User: The target is an archaeal integrase, possibly just one domain of it, and the binder is a nanobody.

Target: MIREFPEPLRSEVKRFLLERADRVRSEEARRNYLKVAKSLARLAGIRSLTELNRETYFRWKRVLVSEDISDFTLKAYTQYVKALIR

Starting nanobody: EVQLVESGGGLVQAGDSLRLSCTASGRISSRSAVAWFRQAPGKEREFVSVIDLYTGFTDYADSVRGRFSISADSAKNTVYLQMNSLKPEDTAVYYCAVDVSGTVTNPSDPEQYDHWGQGTQVTVSS

Predicted structure:
Amino acid sequence: MIREFPEPLRSEVKRFLLERADRVRSEEARRNYLKVAKSLARLAGIRSLTELNRETYFRWKRVLVSEDISDFTLKAYTQYVKALIR
Amino acid sequence: EVQLVESGGGLVQAGDSLRLSCTASGRISSRSAVAWFRQAPGKEREFVSVIDLYTGFTDYADSVRGRFSISADSAKNTVYLQMNSLKPEDTAVYYCAVDVSGTVTNPSDPEQYDHWGQGTQVTVSS
């Protein structure tokens, strides 16, 4: 059974946010990074940011599009993904 | 149907730049992905770069990361590959490919693309 927010992904994302605390200041933006990371884990099956790449991005996007997510939300989520890829 | 035409190839010196164009005729969904592949003589076709036309996501093979840049001009129905700091190892026929159905999940897999251009030769001399 895949956990909703597995380790080490959860800890990696929290560290990512700590390292960028001066640039990611709003609690809303921090929640969105966590939400997108959980979405990546659930829909693309990643368990670590090291697994986030072009293949897992396209798998994730394919599932999101099939779930009738809005264009606006998909584009917004993609910006968080791009930041997480480094 | 969709047809892809590459242009911009040629013979250049190591360290030079070239810009390839891939112009599509026919219908390309805003949800399509467009990729560049290349094939050197006697080698398998290898992934170079991809752009998700819908979201703007881009990625590159490690061998070209930092030197090549992919972009799109939706008004011209064209995708570009800007190739900087060219090396003799970049010598190949360059192909553009499109996933018009929007079903690609592994952009490095050439079999997941529906339509292909005929290719443009890039030759980099030392």

What is the site like?

Model: It is a helical surface where the target's aromatic Y57 and F58 lie among basic R54, K61, R62 and K82, with L74 and acidic D71 nearby. The nanobody meets it mainly through CDR2 and CDR3. Numbering is sequential along each chain, not by an antibody scheme. Every structure and outcome here is a computed prediction, not a laboratory measurement.

User: How does Y54R look for binding?

Model: Poor; predicted binding deteriorates sharply. In CDR2, Y54 hydrogen-bonds to target D71 and lies against L74 and K75. Arginine could pair with D71, but no reliable complex emerges, so the cause is unclear.

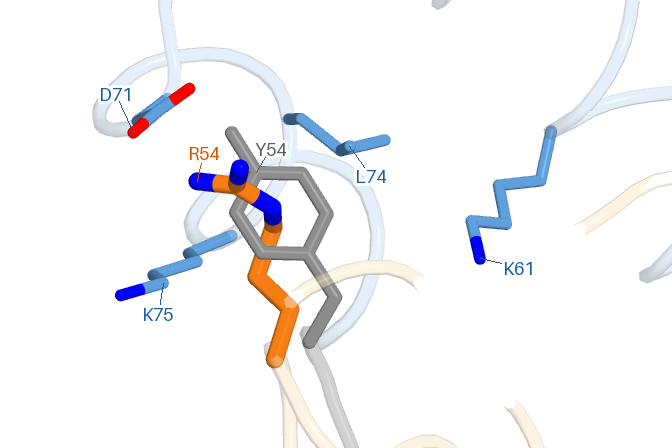
Y54R overlaid on the parent pose near target D71, L74 and K75, with the old side chain gray, the new orange and target residues blue. In every panel, a dashed line is a polar contact in that particular model; the text counts only contacts that most of the models share.

User: What is the expected binding outcome of D59L?

Model: Probably much diminished binding. D59 in CDR2 forms a salt bridge with target R54. The mutant has no dependable placement, plausibly because leucine cannot balance that charge.

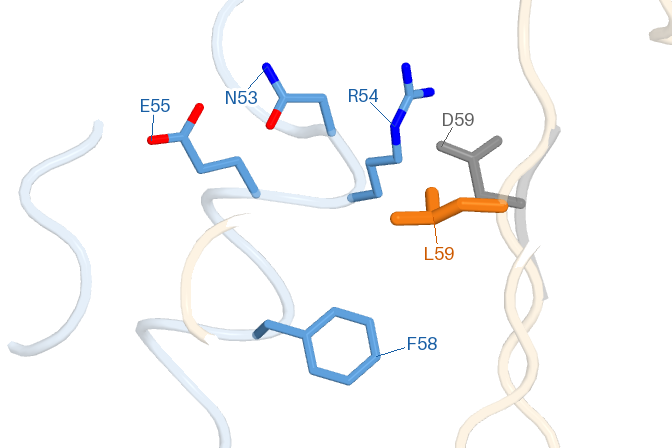
D59L overlaid on the parent pose near target R54, E55 and F58.

User: Is this binder improved by T55Y, T103Y and P107F?

Model: It appears not; predicted binding worsens greatly. Binder T55 hydrogen-bonds to target Y57, T103 grazes target R62, and P107 rests on target R54 and F58. Three added aromatic rings may crowd the interface, though their positions are uncertain.

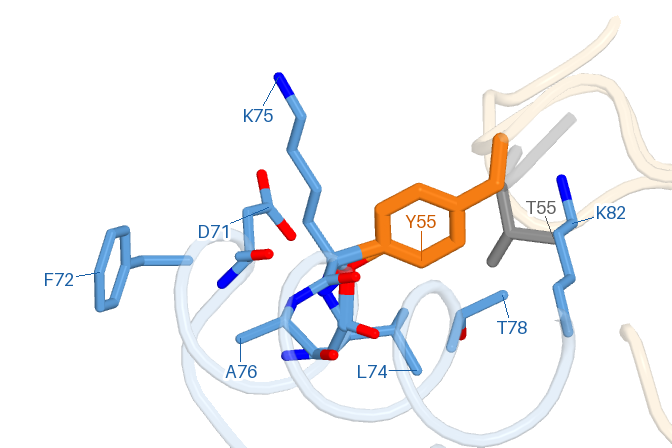
T55Y near target L74, T78 and K82.

User: How does V104I look for binding?

Model: Promising: predicted binding improves. Valine and isoleucine at this CDR3 position both contact target F58, and the extra carbon may fit the ring more snugly. Binder D52 loses its packing against target K61 but keeps their salt bridge. V104I joins the parent sequence.

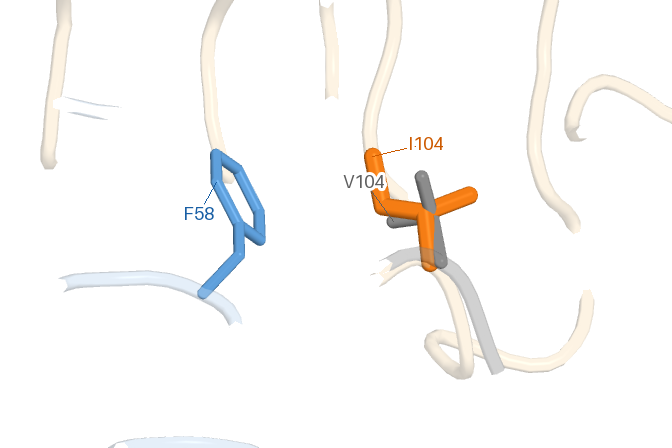
V104I beside target F58.

User: What should we expect from T55V, G56K and I104R?

Model: Probably far weaker binding, with no trustworthy pose. Valine lacks the hydroxyl T55 offers target Y57, lysine adds positive charge where G56's backbone bonds to target K82, and arginine replaces a hydrophobic partner of target F58. Any could contribute.

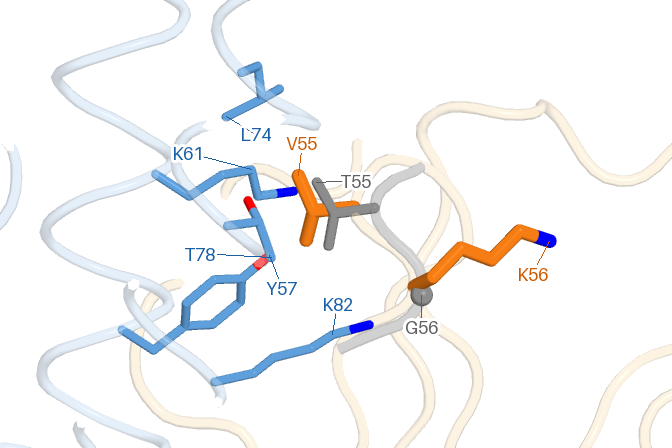
T55V and G56K overlaid on the parent pose near target Y57, T78 and K82.

User: Is the binder improved by Y54R now that it carries I104?

Model: Apparently not; modelled binding again falls steeply. Here the tyrosine touches target V65 and L74 and hydrogen-bonds to D71. The arginine design finds no convincing placement, leaving no new contacts to explain the loss.

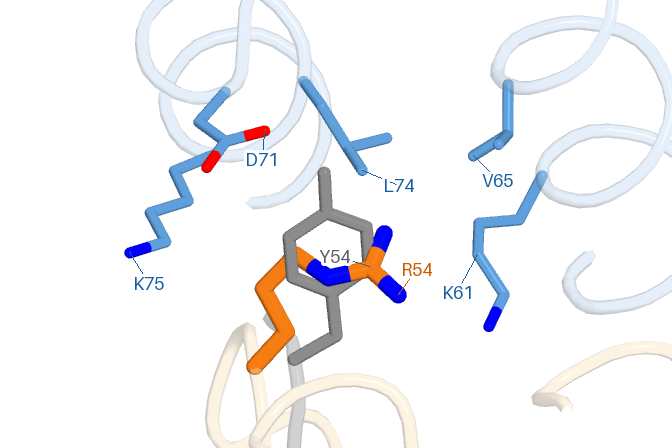
Y54R overlaid on the parent pose near target V65, D71 and L74.

User: How does G56I look?

Model: Poor; predicted binding deteriorates. The backbone hydrogen bond to target K82 survives, and binder R31 and D52 even gain contacts with target K61. The contacts do not explain this decline.

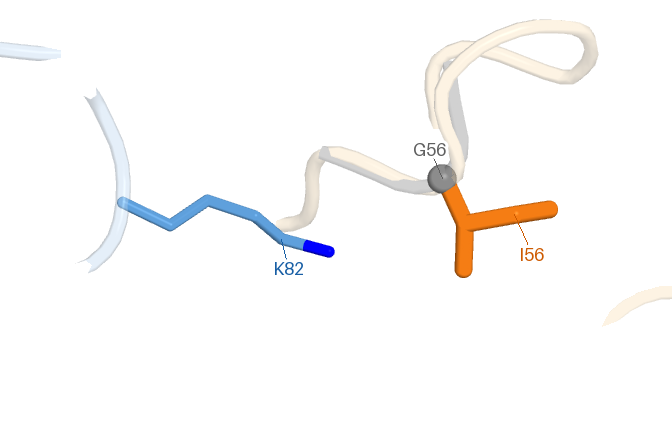
G56I beside target K82.

User: What is the expected outcome of D52N, I104M and T105W?

Model: Probably greatly diminished binding, with the pose unresolved. Asparagine removes the charge that pairs binder D52 with target K61. Methionine is a more flexible partner for target F58, and tryptophan adds bulk where T105 meets target R62. Their effects cannot be separated.

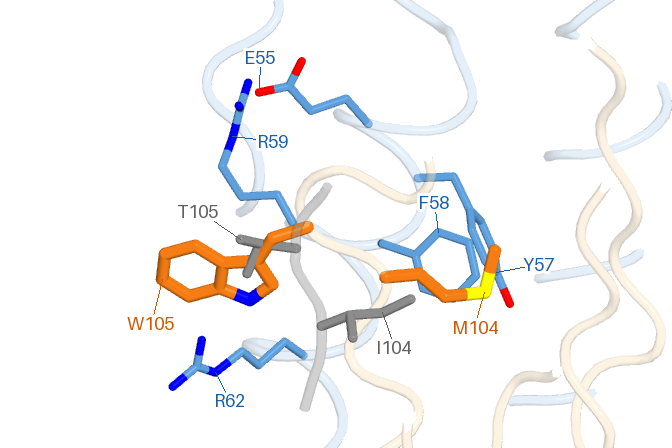
T105W and I104M overlaid on the parent pose near target F58, R59 and R62.

User: Is the binder improved by Y54R, G56D and S101R?

Model: It appears so; predicted binding strengthens, and all three enter the parent sequence. Binder R54 still contacts target V65 and L74, while a salt bridge to D71 replaces tyrosine's hydrogen bond. D56 keeps the backbone bond to target K82 and may complement its charge. R101 in CDR3 makes no lasting target contact. Since Y54R alone fares badly, the arginine seems to depend on one or both accompanying mutations.

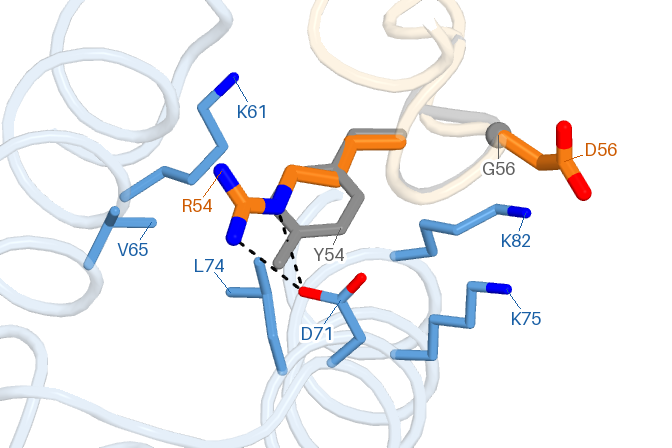
Y54R and G56D near target V65, D71, L74 and K82.

User: How do D56P, N106G and P107L look?

Model: Poor; computed binding drops sharply, without a credible complex. In the parent, D56 bonds to target K82, N106 touches target E55, and P107 sits against target R54 and F58. Adding proline may distort CDR2, while the other mutations may loosen CDR3.

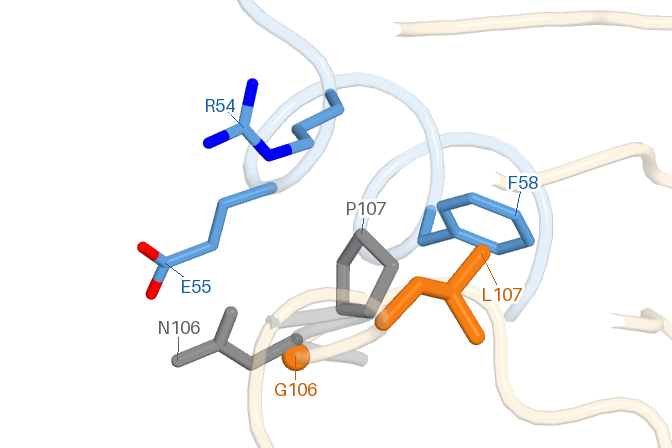
P107L and N106G overlaid on the parent pose near target R54, E55 and F58.

User: What is the expected outcome of S108W?

Model: Probably much weaker binding. The small S108 in CDR3 hydrogen-bonds to target R54. Tryptophan may both break that bond and crowd the arginine, though its placement is unreliable.

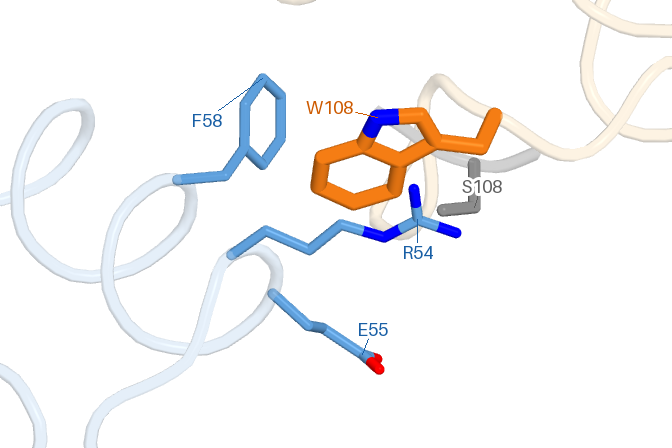
S108W near target R54, E55 and F58.

User: Do V34L, D56G and R101G improve the binder?

Model: It appears not; predicted binding is far worse, with no settled pose. Neither V34 nor R101 steadily touches the target, and glycine can also make D56's backbone bond to target K82, so contacts explain little. The reversions do strip binder R54 of its accompanying mutations, echoing Y54R alone, but V34L could also matter.

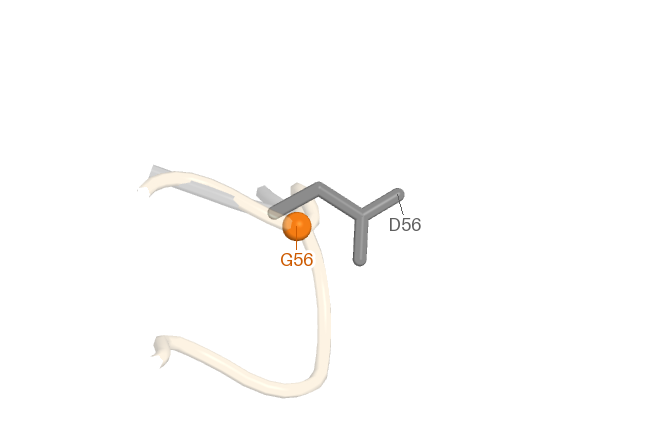
D56G overlaid on the parent pose, with no target residue close enough to draw.

User: How do D52L, F57S and D59K look?

Model: Poor; modelled binding deteriorates severely, and no clear pose remains. The two aspartates pair with target K61 and R54, while binder F57 spans target R54, Y57, F58, K82 and I85. Losing both acids and the ring probably dismantles much of CDR2's grip.

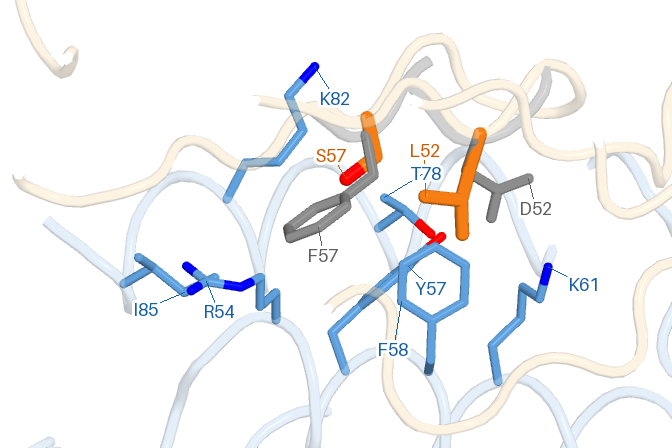
F57S and D52L overlaid on the parent pose near target Y57, F58, K61 and I85.

User: What should we expect from A33Y, D52L and F57L?

Model: Probably a large loss of binding, with uncertain geometry. A33 in CDR1 lies against target F58, where tyrosine may not fit. The leucines also give up the salt bridge to target K61 and binder F57's broad aromatic face.

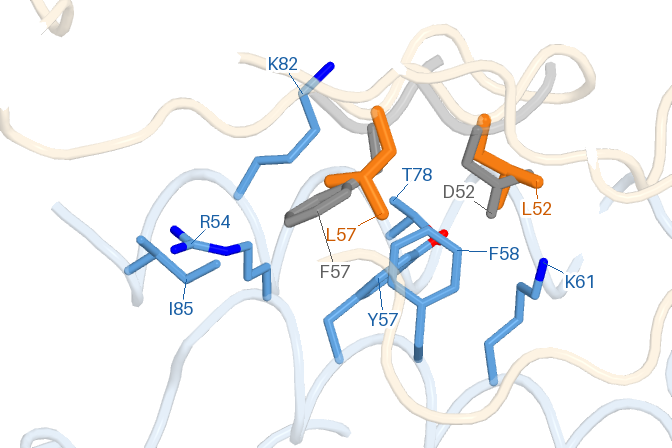
F57L and D52L overlaid on the parent pose near target Y57, F58, K61 and I85.

User: Is the binder improved by D52S, D56Y and S108E?

Model: Apparently not; predicted binding worsens greatly. The design removes acids near target K61 and K82 and replaces the serine bonded to target R54. Glutamate could suit that arginine's charge, but no reliable structure shows whether it fits.

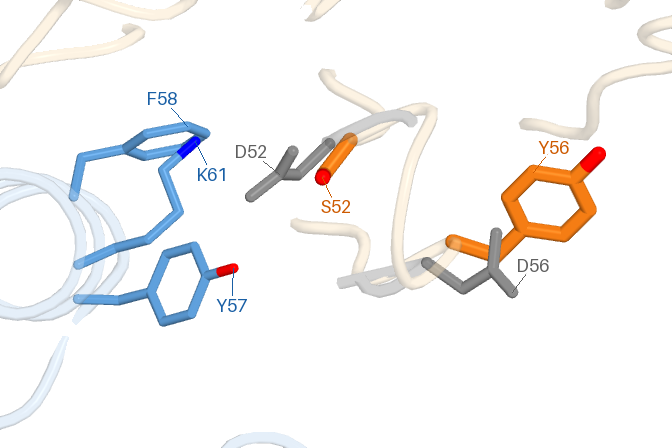
D52S and D56Y overlaid on the parent pose near target Y57, F58 and K61.

User: How do R54Y, D56Q and P107A look?

Model: Poor; predicted binding falls steeply. Tyrosine touches target D71 and L74 but loses arginine's salt bridge and its contact with target V65. Q56 retains the backbone bond to target K82, and A107 still meets target R54 and F58. Binder R31 gains a salt bridge to target D71, and D59 a bond to target R54's backbone, apparently without compensating.

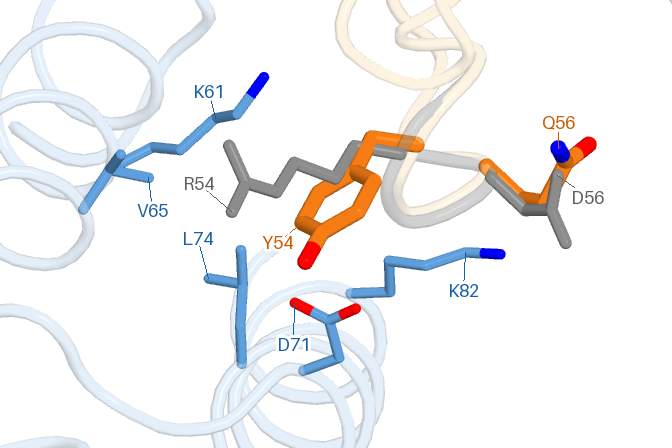
R54Y and D56Q near target V65, D71, L74 and K82.

User: What is the expected outcome of T103K?

Model: Probably much diminished binding. T103 in CDR3 only brushes target R62, but a longer, positive lysine may be repelled by it. Without a dependable pose, that remains an inference.

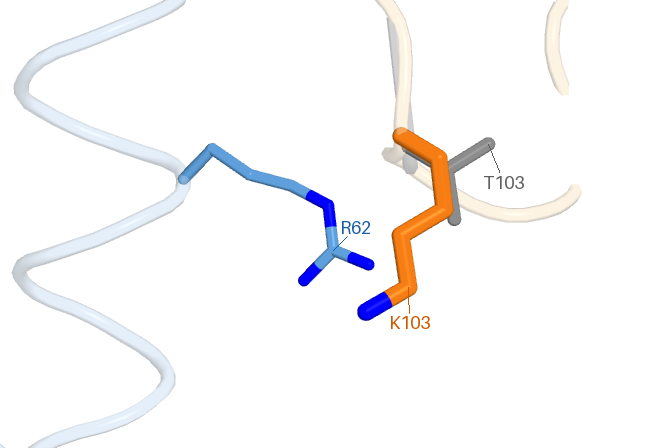
T103K overlaid on the parent pose near target R62.

User: Do D52L, G102Q and S108R improve the binder?

Model: It appears not; computed binding is far weaker and the placement doubtful. Leucine cannot pair with target K61, glutamine adds bulk where G102 skims target K61 and R62, and arginine puts a like charge where S108 bonds to target R54. No single cause is isolated.

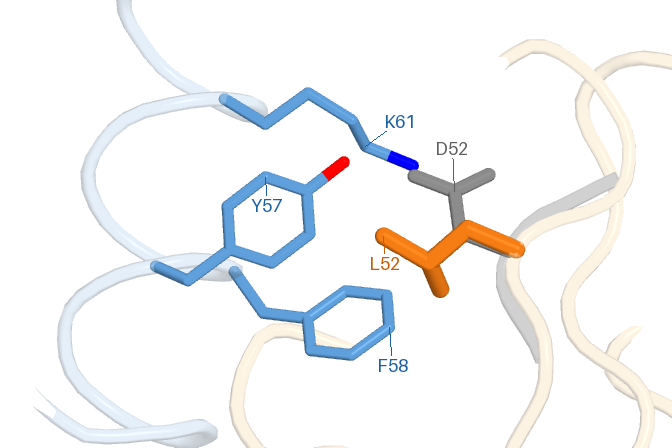
D52L overlaid on the parent pose near target Y57, F58 and K61.

User: How does D52P look?

Model: Poor; predicted binding deteriorates sharply, leaving no convincing complex. Binder D52 hydrogen-bonds to target Y57, contacts F58 and pairs with K61. Proline's side chain offers neither polar interaction and may also bend CDR2.

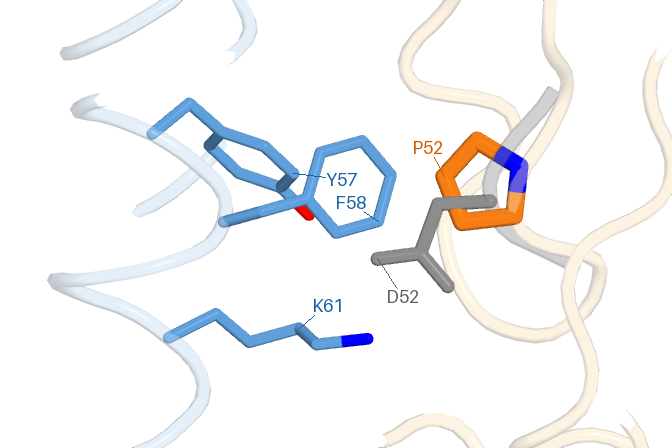
D52P overlaid on the parent pose near target Y57, F58 and K61.

User: Which design is best overall?

Model: The one carrying Y54R, G56D, S101R and V104I. Its predicted binding is far better than the starting nanobody's, with moderate confidence in the interface.

Final sequence: EVQLVESGGGLVQAGDSLRLSCTASGRISSRSAVAWFRQAPGKEREFVSVIDLRTDFTDYADSVRGRFSISADSAKNTVYLQMNSLKPEDTAVYYCAVDVRGTITNPSDPEQYDHWGQGTQVTVSS

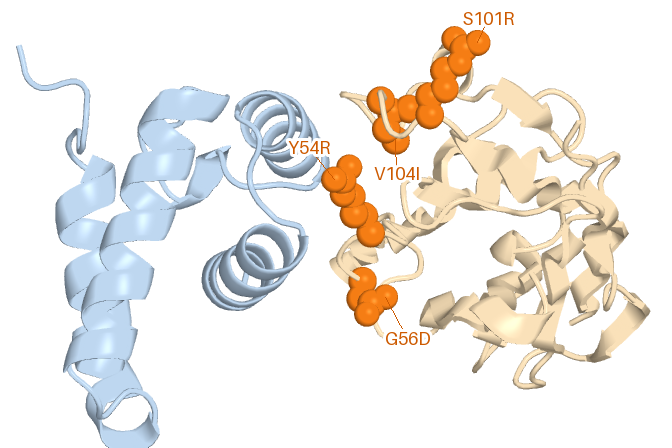
The final complex, with the target pale blue, the binder pale orange and the mutated side chains as orange spheres.

User: What does this target want from a binder?

Model: The predictions favor acids facing its basic residues: binder D52 at target K61 and D59 at target R54. Around target F58 they favor hydrophobic cover from binder A33, V50, F57, P107 and I104, where isoleucine beats valine. Small hydroxyl-bearing residues supply hydrogen bonds, T55 to target Y57 and S108 to target R54. Several of these preferences rest only on contacts or combined mutations.

Binder R54 pairs with target D71, but is favored only alongside D56 and R101, so keep those three together. The predictions argue against removing the salt-bridging acids, placing isoleucine at binder position 56 or tryptophan at 108, and adding positive charge at 103, beside target R62.